# Mutating a minibinder against a metal uptake regulator

The target is the Fe2+/Zn2+ uptake regulation protein from Bacillota.

Target sequence: MDREKERIIAKLKANGCRITKQRMELLDIILENRCSSCKEIFYRASRQDESIGIATVYRMVNALEEIGVVSRRIVYEPEETER

Starting binder sequence: QSEEEREILDEFRGLMAMGDVRAAREKLRRALRMDLSPELKEEMIREFREFLRRVAANGGSGPYTIFEFKPQ

Predicted complex (target, then binder):
Amino acid sequence: MDREKERIIAKLKANGCRITKQRMELLDIILENRCSSCKEIFYRASRQDESIGIATVYRMVNALEEIGVVSRRIVYEPEETER
Amino acid sequence: QSEEEREILDEFRGLMAMGDVRAAREKLRRALRMDLSPELKEEMIREFREFLRRVAANGGSGPYTIFEFKPQ
């Protein structure tokens, strides 16, 4: 965890990203759950630190995608299977 | 100013990525009342229209985005 986190931080810095306290908190949440929706990440982040907004979450996941750490997929669910 | 506009846009886009139609609409309405560049307002309107088309195509629910770690 710590070694992987440090490596990712180094990649973010190399890509020109500032490492803020909120981004470090987000990285912990994202690393804990390796496959998460933007909604899940925001929900968990805001419960720990209510000053974290969705803009911060959105920027963080974009930065991680840009450096190749995560990939995104859009899920298009049929509602009929739930009910 | 441009930092504020970037923050507004990132929040708006994040709300749409979550599939939160109500929050995204509210964010747009608030942004339109602010003293922001016309170009930003037009871009937000354009993006929201596209989002609503996806909502309609998804049976009224907002499609959502997931993020997966790649092996290192």
């Amino acid at each position: 965890m710590d070694r992987e986190k440090e490596r990712i931080i180094a990649k973010l810095k190399a890509n020109g990203c500032r490492i803020t306290k909120q981004r470090m908190e987000l990285l912990d949440i994202i690393l804990e759950n390796r496959c998460s929706s933007c909604k899940e990440i925001f929900y968990r982040a805001s419960r720990q630190d209510e000053s974290i907004g969705i803009a911060t979450v959105y920027r963080m996941v974009n930065a991680l995608e840009e450096i190749g750490v995560v990939s995104r997929r859009i899920v298009y669910e049929p509602e009929e299977t739930e009910r | 100013q441009s930092e504020e506009e970037r923050e507004i846009l990132d929040e708006f886009r994040g709300l749409m990525a979550m599939g939160d139609v109500r929050a995204a609409r509210e964010k747009l309405r608030r942004a339109l009342r602010m003293d922001l560049s016309p170009e930003l307002k037009e871009e937000m309107i354009r993006e929201f229209r596209e989002f609503l088309r996806r909502v309609a195509a998804n049976g009224g629910s907002g499609p959502y985005t997931i993020f997966e770690f790649k092996p290192q």

Every structure and every effect on binding here is computed rather than measured.

## 1. E68W

Problem: Might the binder's E68W mutant be expected to bind the target more poorly?

Solution: No; predicted binding is similar. On the binder's strand, E68 forms a salt bridge with target R73. Tryptophan gives this up but lies against target S71, R72 and R73, keeping the backbone hydrogen bond to S71. The added packing may offset the lost charge pair. The starting design remains the parent.

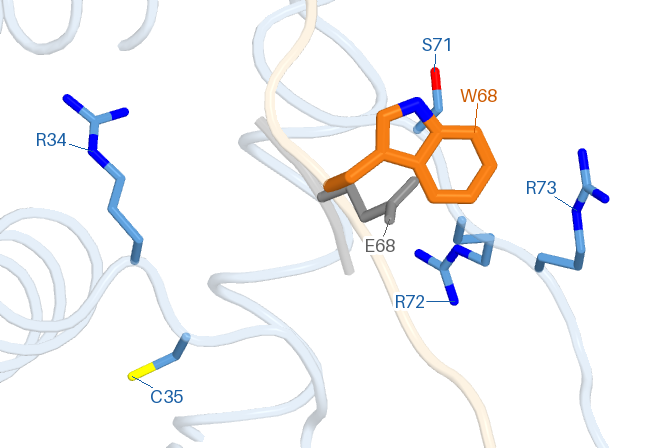
E68W near target S71, R72 and R73, with the old side chain gray, the new one orange and target residues blue. Here and below, any dashes link polar atoms that lie close in one sampled model; the text counts only contacts that most of the models share.

## 2. N58H+F69Y+K70N

Problem: Good or bad for predicted binding: N58H+F69Y+K70N?

Solution: Good. Tyrosine adds a hydroxyl to the ring at strand position 69 and gains a hydrogen bond to target E4, while staying against target L31. In the following loop, N70 adds hydrogen bonds to target S71 and the target's G68 backbone. H58 touches target Y76, as asparagine does. The new polar contacts plausibly help, though no mutation is isolated. This mutant becomes the parent.

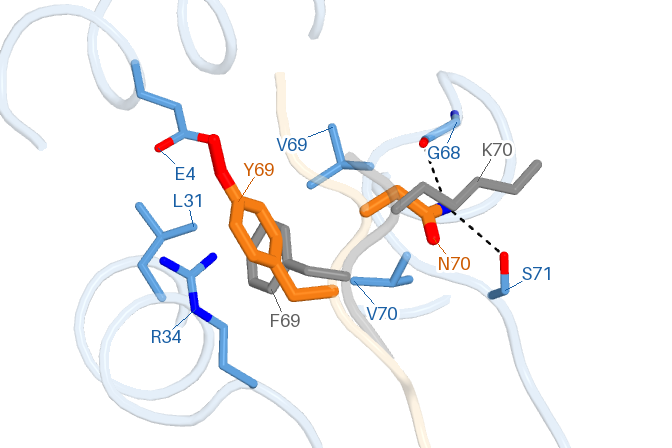
F69Y and K70N with target E4, L31, G68 and S71.

## 3. L15P

Problem: Does L15P represent an improvement in predicted binding?

Solution: No, a large regression. L15, in the binder's first helix, rests against target I54, whereas the mutant cannot be placed reliably on the target. Proline lacks the backbone NH that a helix needs and probably distorts this one. The parent stays.

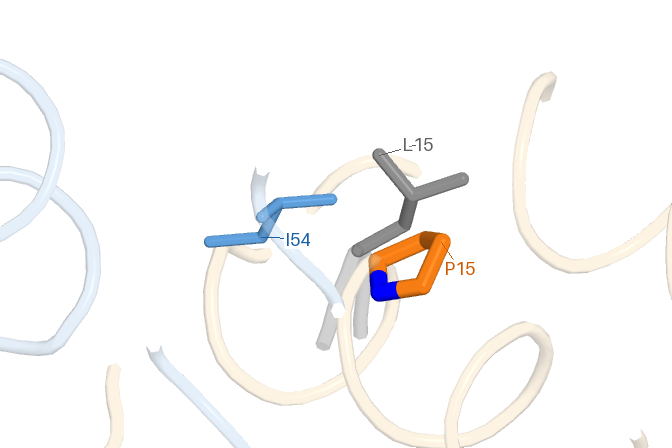
L15P beside target I54.

## 4. A23G+T65P+I66V

Problem: Pick the word for the predicted binding of A23G+T65P+I66V: stronger or weaker?

Solution: Weaker. Proline at strand position 65 loses the backbone hydrogen bond to target C38. Next door, the shorter V66 keeps its backbone bond to target R73 but stops packing against it. Position 23, in the second helix, has no lasting target contact either way. Poorer strand pairing is a plausible cause, and the parent is kept.

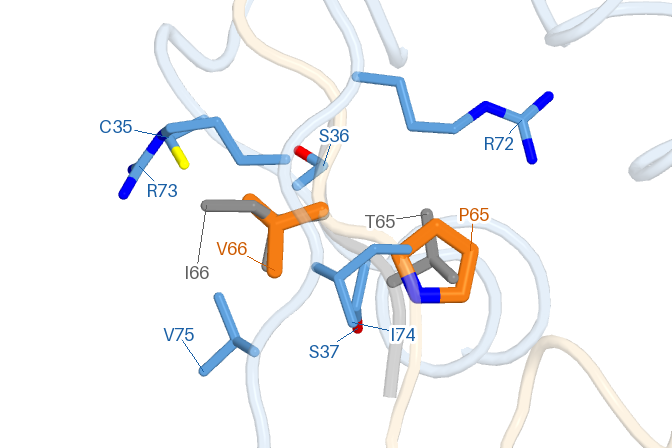
T65P and I66V with target S37, R72, R73 and V75.

## 5. S61K

Problem: Does S61K sacrifice predicted binding strength?

Solution: No, predicted strength improves. The binder's loop serine has no consistent partner, while lysine lies against target E77 and makes a backbone hydrogen bond with it. This extra anchor apparently outweighs two lost contacts, binder R54 with target Y76 and binder Y64 with target S37. S61K is carried forward.

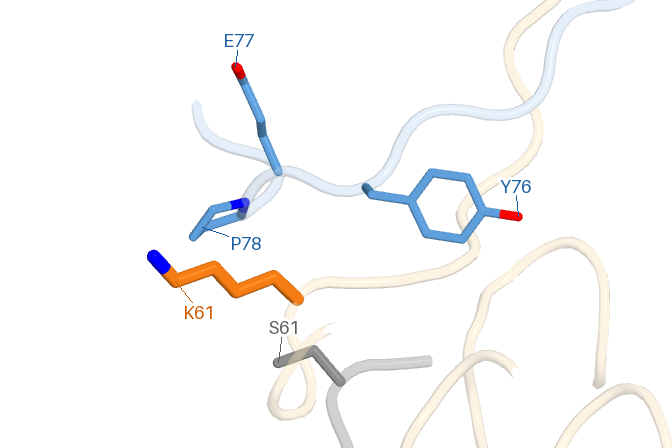
S61K beside target Y76, E77 and P78.

## 6. M18W+Y64S+F67M+Y69F

Problem: How does predicted affinity change with M18W+Y64S+F67M+Y69F?

Solution: It falls sharply. In the first helix, W18 loses methionine's contact with target K39. On the strand, M67 lacks the ring's contacts with target C38, V70 and R72, and F69 loses hydrogen bonds to target E4 and R34. S64 keeps its backbone bond, but those from binder K61 and T65 disappear. The damage may be cumulative, and the parent stands.

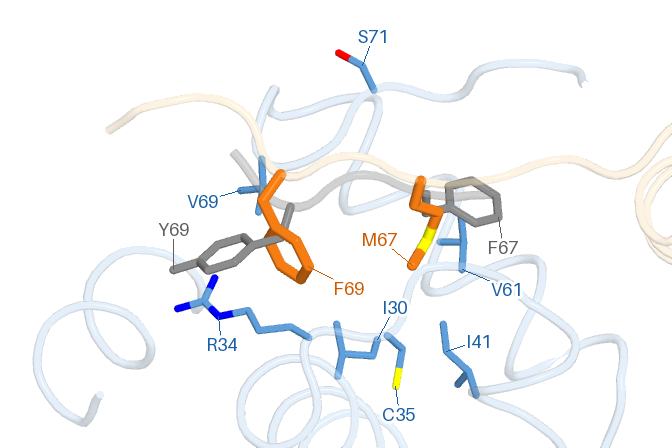
F67M and Y69F among target I30, R34, I41 and V61.

## 7. H58M

Problem: Might H58M be expected to bind more poorly?

Solution: Yes, much poorer binding is expected. Both side chains at this loop position touch target Y76. Binder K61 loses its backbone bond to target E77, but the contacts hardly explain so large a drop. Histidine stays.

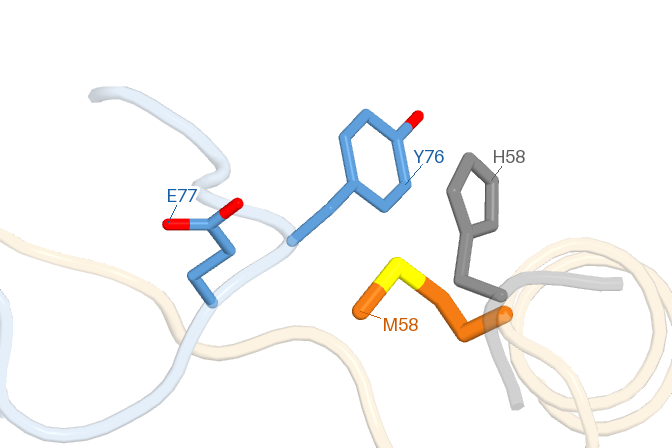
H58M near target Y76 and E77.

## 8. I66D

Problem: Is I66D good or bad for predicted binding?

Solution: Very bad. The strand's isoleucine packs against target S37, R73 and V75; aspartate packs against V75 alone. Binder T65 and K61 also lose their backbone bonds to target C38 and E77. A short, charged side chain probably suits this partly hydrophobic surface poorly, even with an arginine close by. The parent keeps I66.

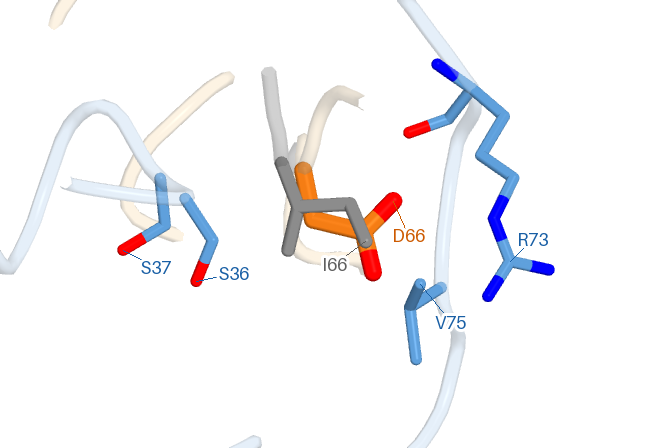
I66D with target S37, R73 and V75.

## 9. F67Y+E68I

Problem: Is F67Y+E68I a predicted improvement in binding?

Solution: Yes, an improvement. On the strand, Y67 retains phenylalanine's contacts with target C38, V61, V70 and R72. I68 keeps the backbone bond to target S71 and gives up the salt bridge to target R73. Binder D10 and P71 gain contacts with target Y58 and R34 respectively, while hydrogen bonds vanish elsewhere, including binder K61's to target E77. The contacts offer no clear explanation. Both mutations join the parent.

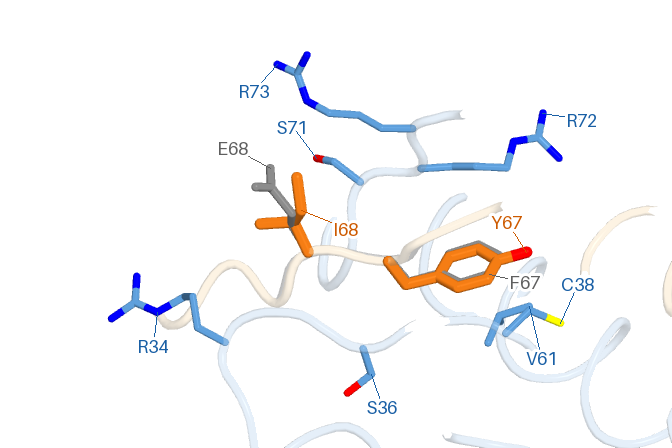
F67Y and E68I with target C38, V61, S71 and R73.

## 10. A17Y+E43L+I66V

Problem: Should A17Y+E43L+I66V give stronger or weaker predicted binding?

Solution: Much weaker. In the first helix, Y17 extends alanine's contact with target C38 to target Y58 and R72, hydrogen bonding to the arginine. V66 keeps isoleucine's partners, and binder P71 leaves target R34. Position 43, in the third helix, has no regular partner before or after. These changes do not account for the loss. The parent is unchanged.

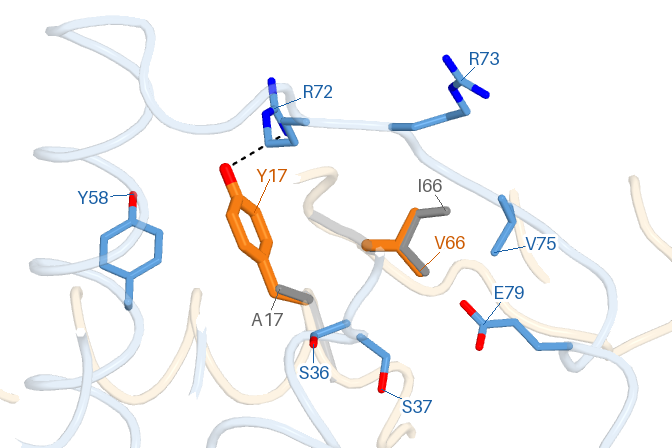
A17Y and I66V near target Y58, R72, R73 and V75.

## 11. T65S

Problem: Does T65S cost any predicted binding strength?

Solution: No, predicted strength is preserved. Like threonine, serine makes the strand's backbone bond to target C38 and rests against target R72, suggesting that threonine's methyl group contributes little. The parent retains T65.

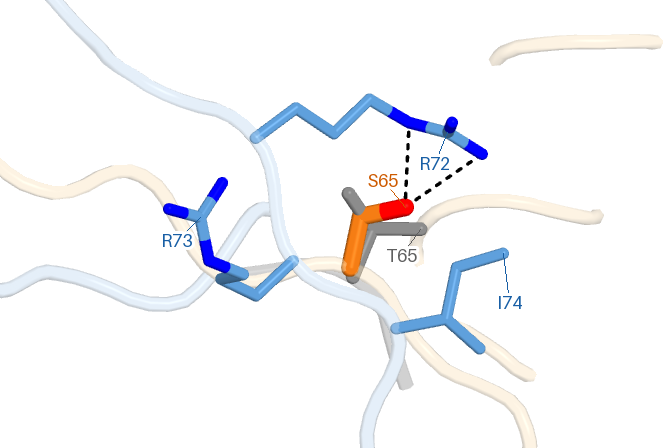
T65S beside target R72, R73 and I74.

## 12. Y64Q+I66V+I68E

Problem: What happens to predicted affinity with Y64Q+I66V+I68E?

Solution: It falls steeply. All three strand positions keep their backbone bonds, but Q64 loses tyrosine's contact with target P78, and V66 no longer packs against target R73. E68 restores the salt bridge to that arginine. Lost packing may matter more than the recovered charge pair. None of these mutations is kept.

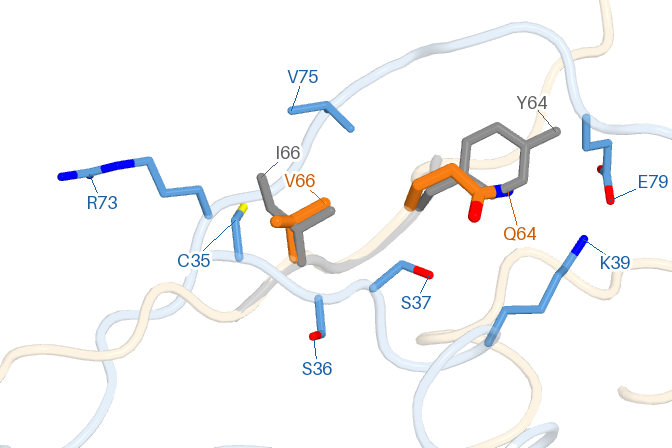
Y64Q and I66V with target S37, R73 and V75.

## 13. E7Q+Y69W

Problem: Would you expect E7Q+Y69W to bind more poorly?

Solution: Yes, far poorer binding is predicted. In the first helix, neutral Q7 reduces the salt bridge with target R59 to a hydrogen bond. Binder E3 pairs with that arginine instead, but binder R6 brings a like charge close. On the strand, the bulkier W69 loses tyrosine's hydrogen bond to target E4. Either mutation could be responsible, and the parent stays.

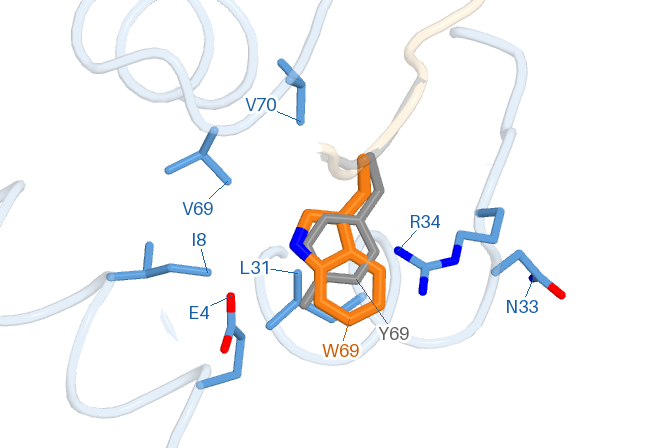
Y69W among target E4, L31, R34 and V69.

## 14. G14Q+L15Y+Y67F+N70V

Problem: Good or bad for modelled binding: G14Q+L15Y+Y67F+N70V?

Solution: Very bad, and no dependable bound arrangement emerges. In the parent, G14 just grazes target C38, I54 and Y58, and L15 meets the same isoleucine, so larger side chains may crowd the helix away. Valine also cannot reproduce a side-chain hydrogen bond from binder N70 to target S71. F67 is tolerated in earlier parents, making it a less likely cause. The parent is retained.

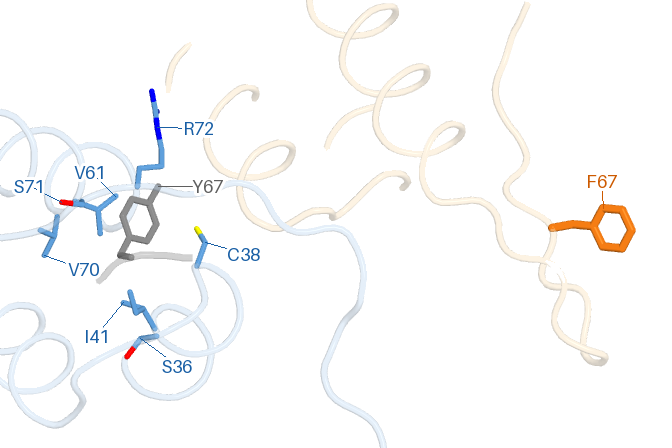
Y67F, laid onto the parent's pose, with target C38, V61, V70 and R72.

## 15. E7Q+R13Y+T65E

Problem: Does E7Q+R13Y+T65E improve predicted binding?

Solution: No, it is a regression. E65 gains a salt bridge from the strand to target R72, and Y13 preserves the helix's contact with target Y58. However, Q7 again gives up the salt bridge to target R59, and binder D10 leaves target Y58. E7Q is a reasonable suspect, though it is not tested alone. The parent stands.

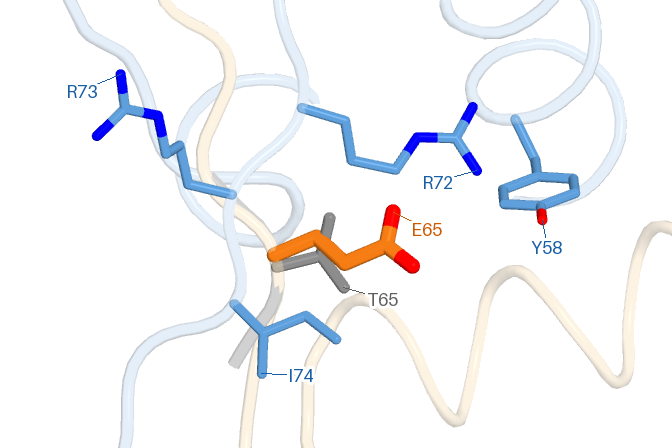
T65E near target Y58 and R72.

## 16. A17Y+G62A+Y64M+T65S

Problem: Stronger or weaker: which describes the predicted binding of A17Y+G62A+Y64M+T65S?

Solution: Stronger. Y17 reaches past target C38 to target Y58 and R72. Where the loop's glycine only brushes the target, A62 makes a backbone bond to target E77. M64 trades tyrosine's contact with target P78 for target S37 and V75, and S65 adds a hydrogen bond to target R72. T65S alone is neutral, so the gain probably involves the other mutations or their combination. All four enter the parent.

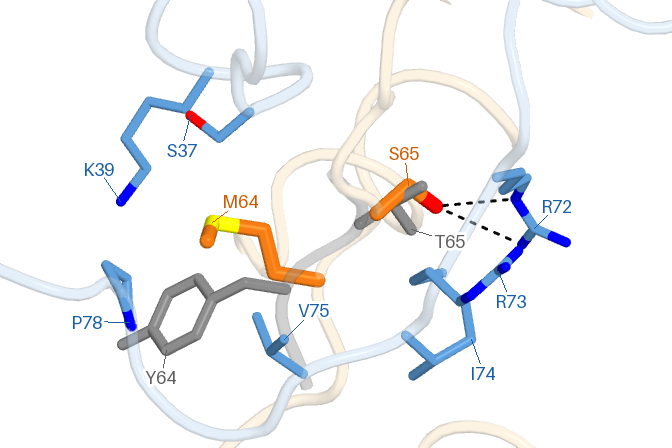
Y64M and T65S with target S37, R72, V75 and P78.

## 17. D10L+A62L+P63K

Problem: Does D10L+A62L+P63K sacrifice predicted strength?

Solution: Yes, a great deal, and the binder's placement becomes uncertain. In the parent, D10 forms a salt bridge from the helix to target R59, A62 bonds to target E77, and P63 rests against target Y76. Leucine cannot supply the charge, and replacing proline may loosen the start of the strand, but the effects cannot be separated. The parent is kept.

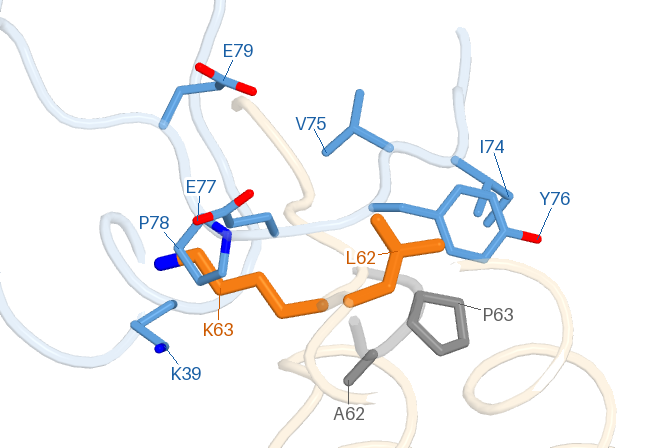
A62L and P63K, laid onto the parent's pose, near target V75, Y76 and E77.

## 18. R13W+S65K+Y67E+Q72E

Problem: How would you describe the change in predicted affinity from R13W+S65K+Y67E+Q72E?

Solution: Predicted affinity falls sharply, leaving no trustworthy model of the complex. E67 would put a charge where a ring meets target V61 and V70, and K65 could repel target R72, serine's hydrogen-bond partner. The other mutations alter residues that touch target Y58 and E4. Mismatched charge is a plausible cause, and the parent stays.

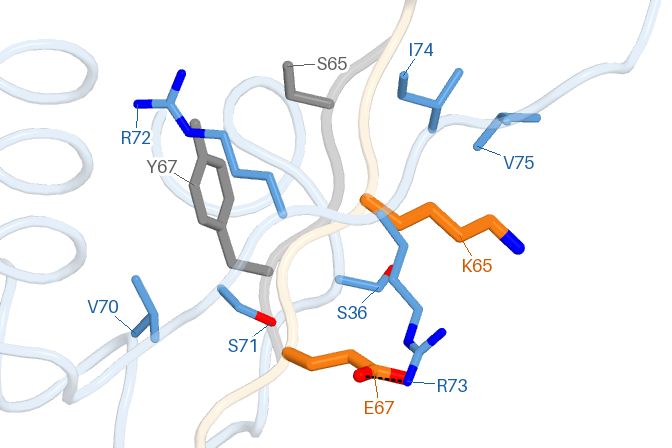
S65K and Y67E with target S36, V70 and R72.

## What the target asks of a binder

The best design is mutant 16, predicted to bind far better than the start.

Final sequence: QSEEEREILDEFRGLMYMGDVRAAREKLRRALRMDLSPELKEEMIREFREFLRRVAAHGGKAPMSIYIYNPQ

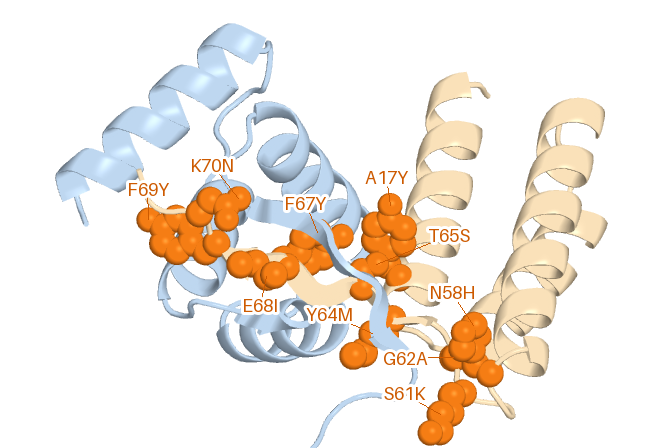
The whole final complex, with the target pale blue, the binder pale orange and side chains that differ from the start as orange spheres.

The predictions favor a binder strand whose backbone pairs with the target on both sides, around target R34 to C38 and V69 to V75. Along it they favor a small hydroxyl side chain at 65, isoleucine at 66, an aromatic ring at 67 and tyrosine at 69. Methionine fits at 64, and position 68 does not need its salt bridge. In the preceding loop, H58 and K61, near target Y76 and E77, each have support from a single mutation. At the other end, N70 supplies hydrogen bonds.

On the first helix, the favored design keeps acids at 7 and 10 facing target R59, glycine at 14, hydrophobic L15 and M18 against target I54, and R13 and Y17 against target Y58.

The predictions argue most directly against proline at 15, methionine at 58 and aspartate at 66. Combined mutants also suggest, less certainly, avoiding valine at 66, proline or lysine at 65, a charge at 67, added bulk at 14 and 15, and loss of the acids at 7 and 10.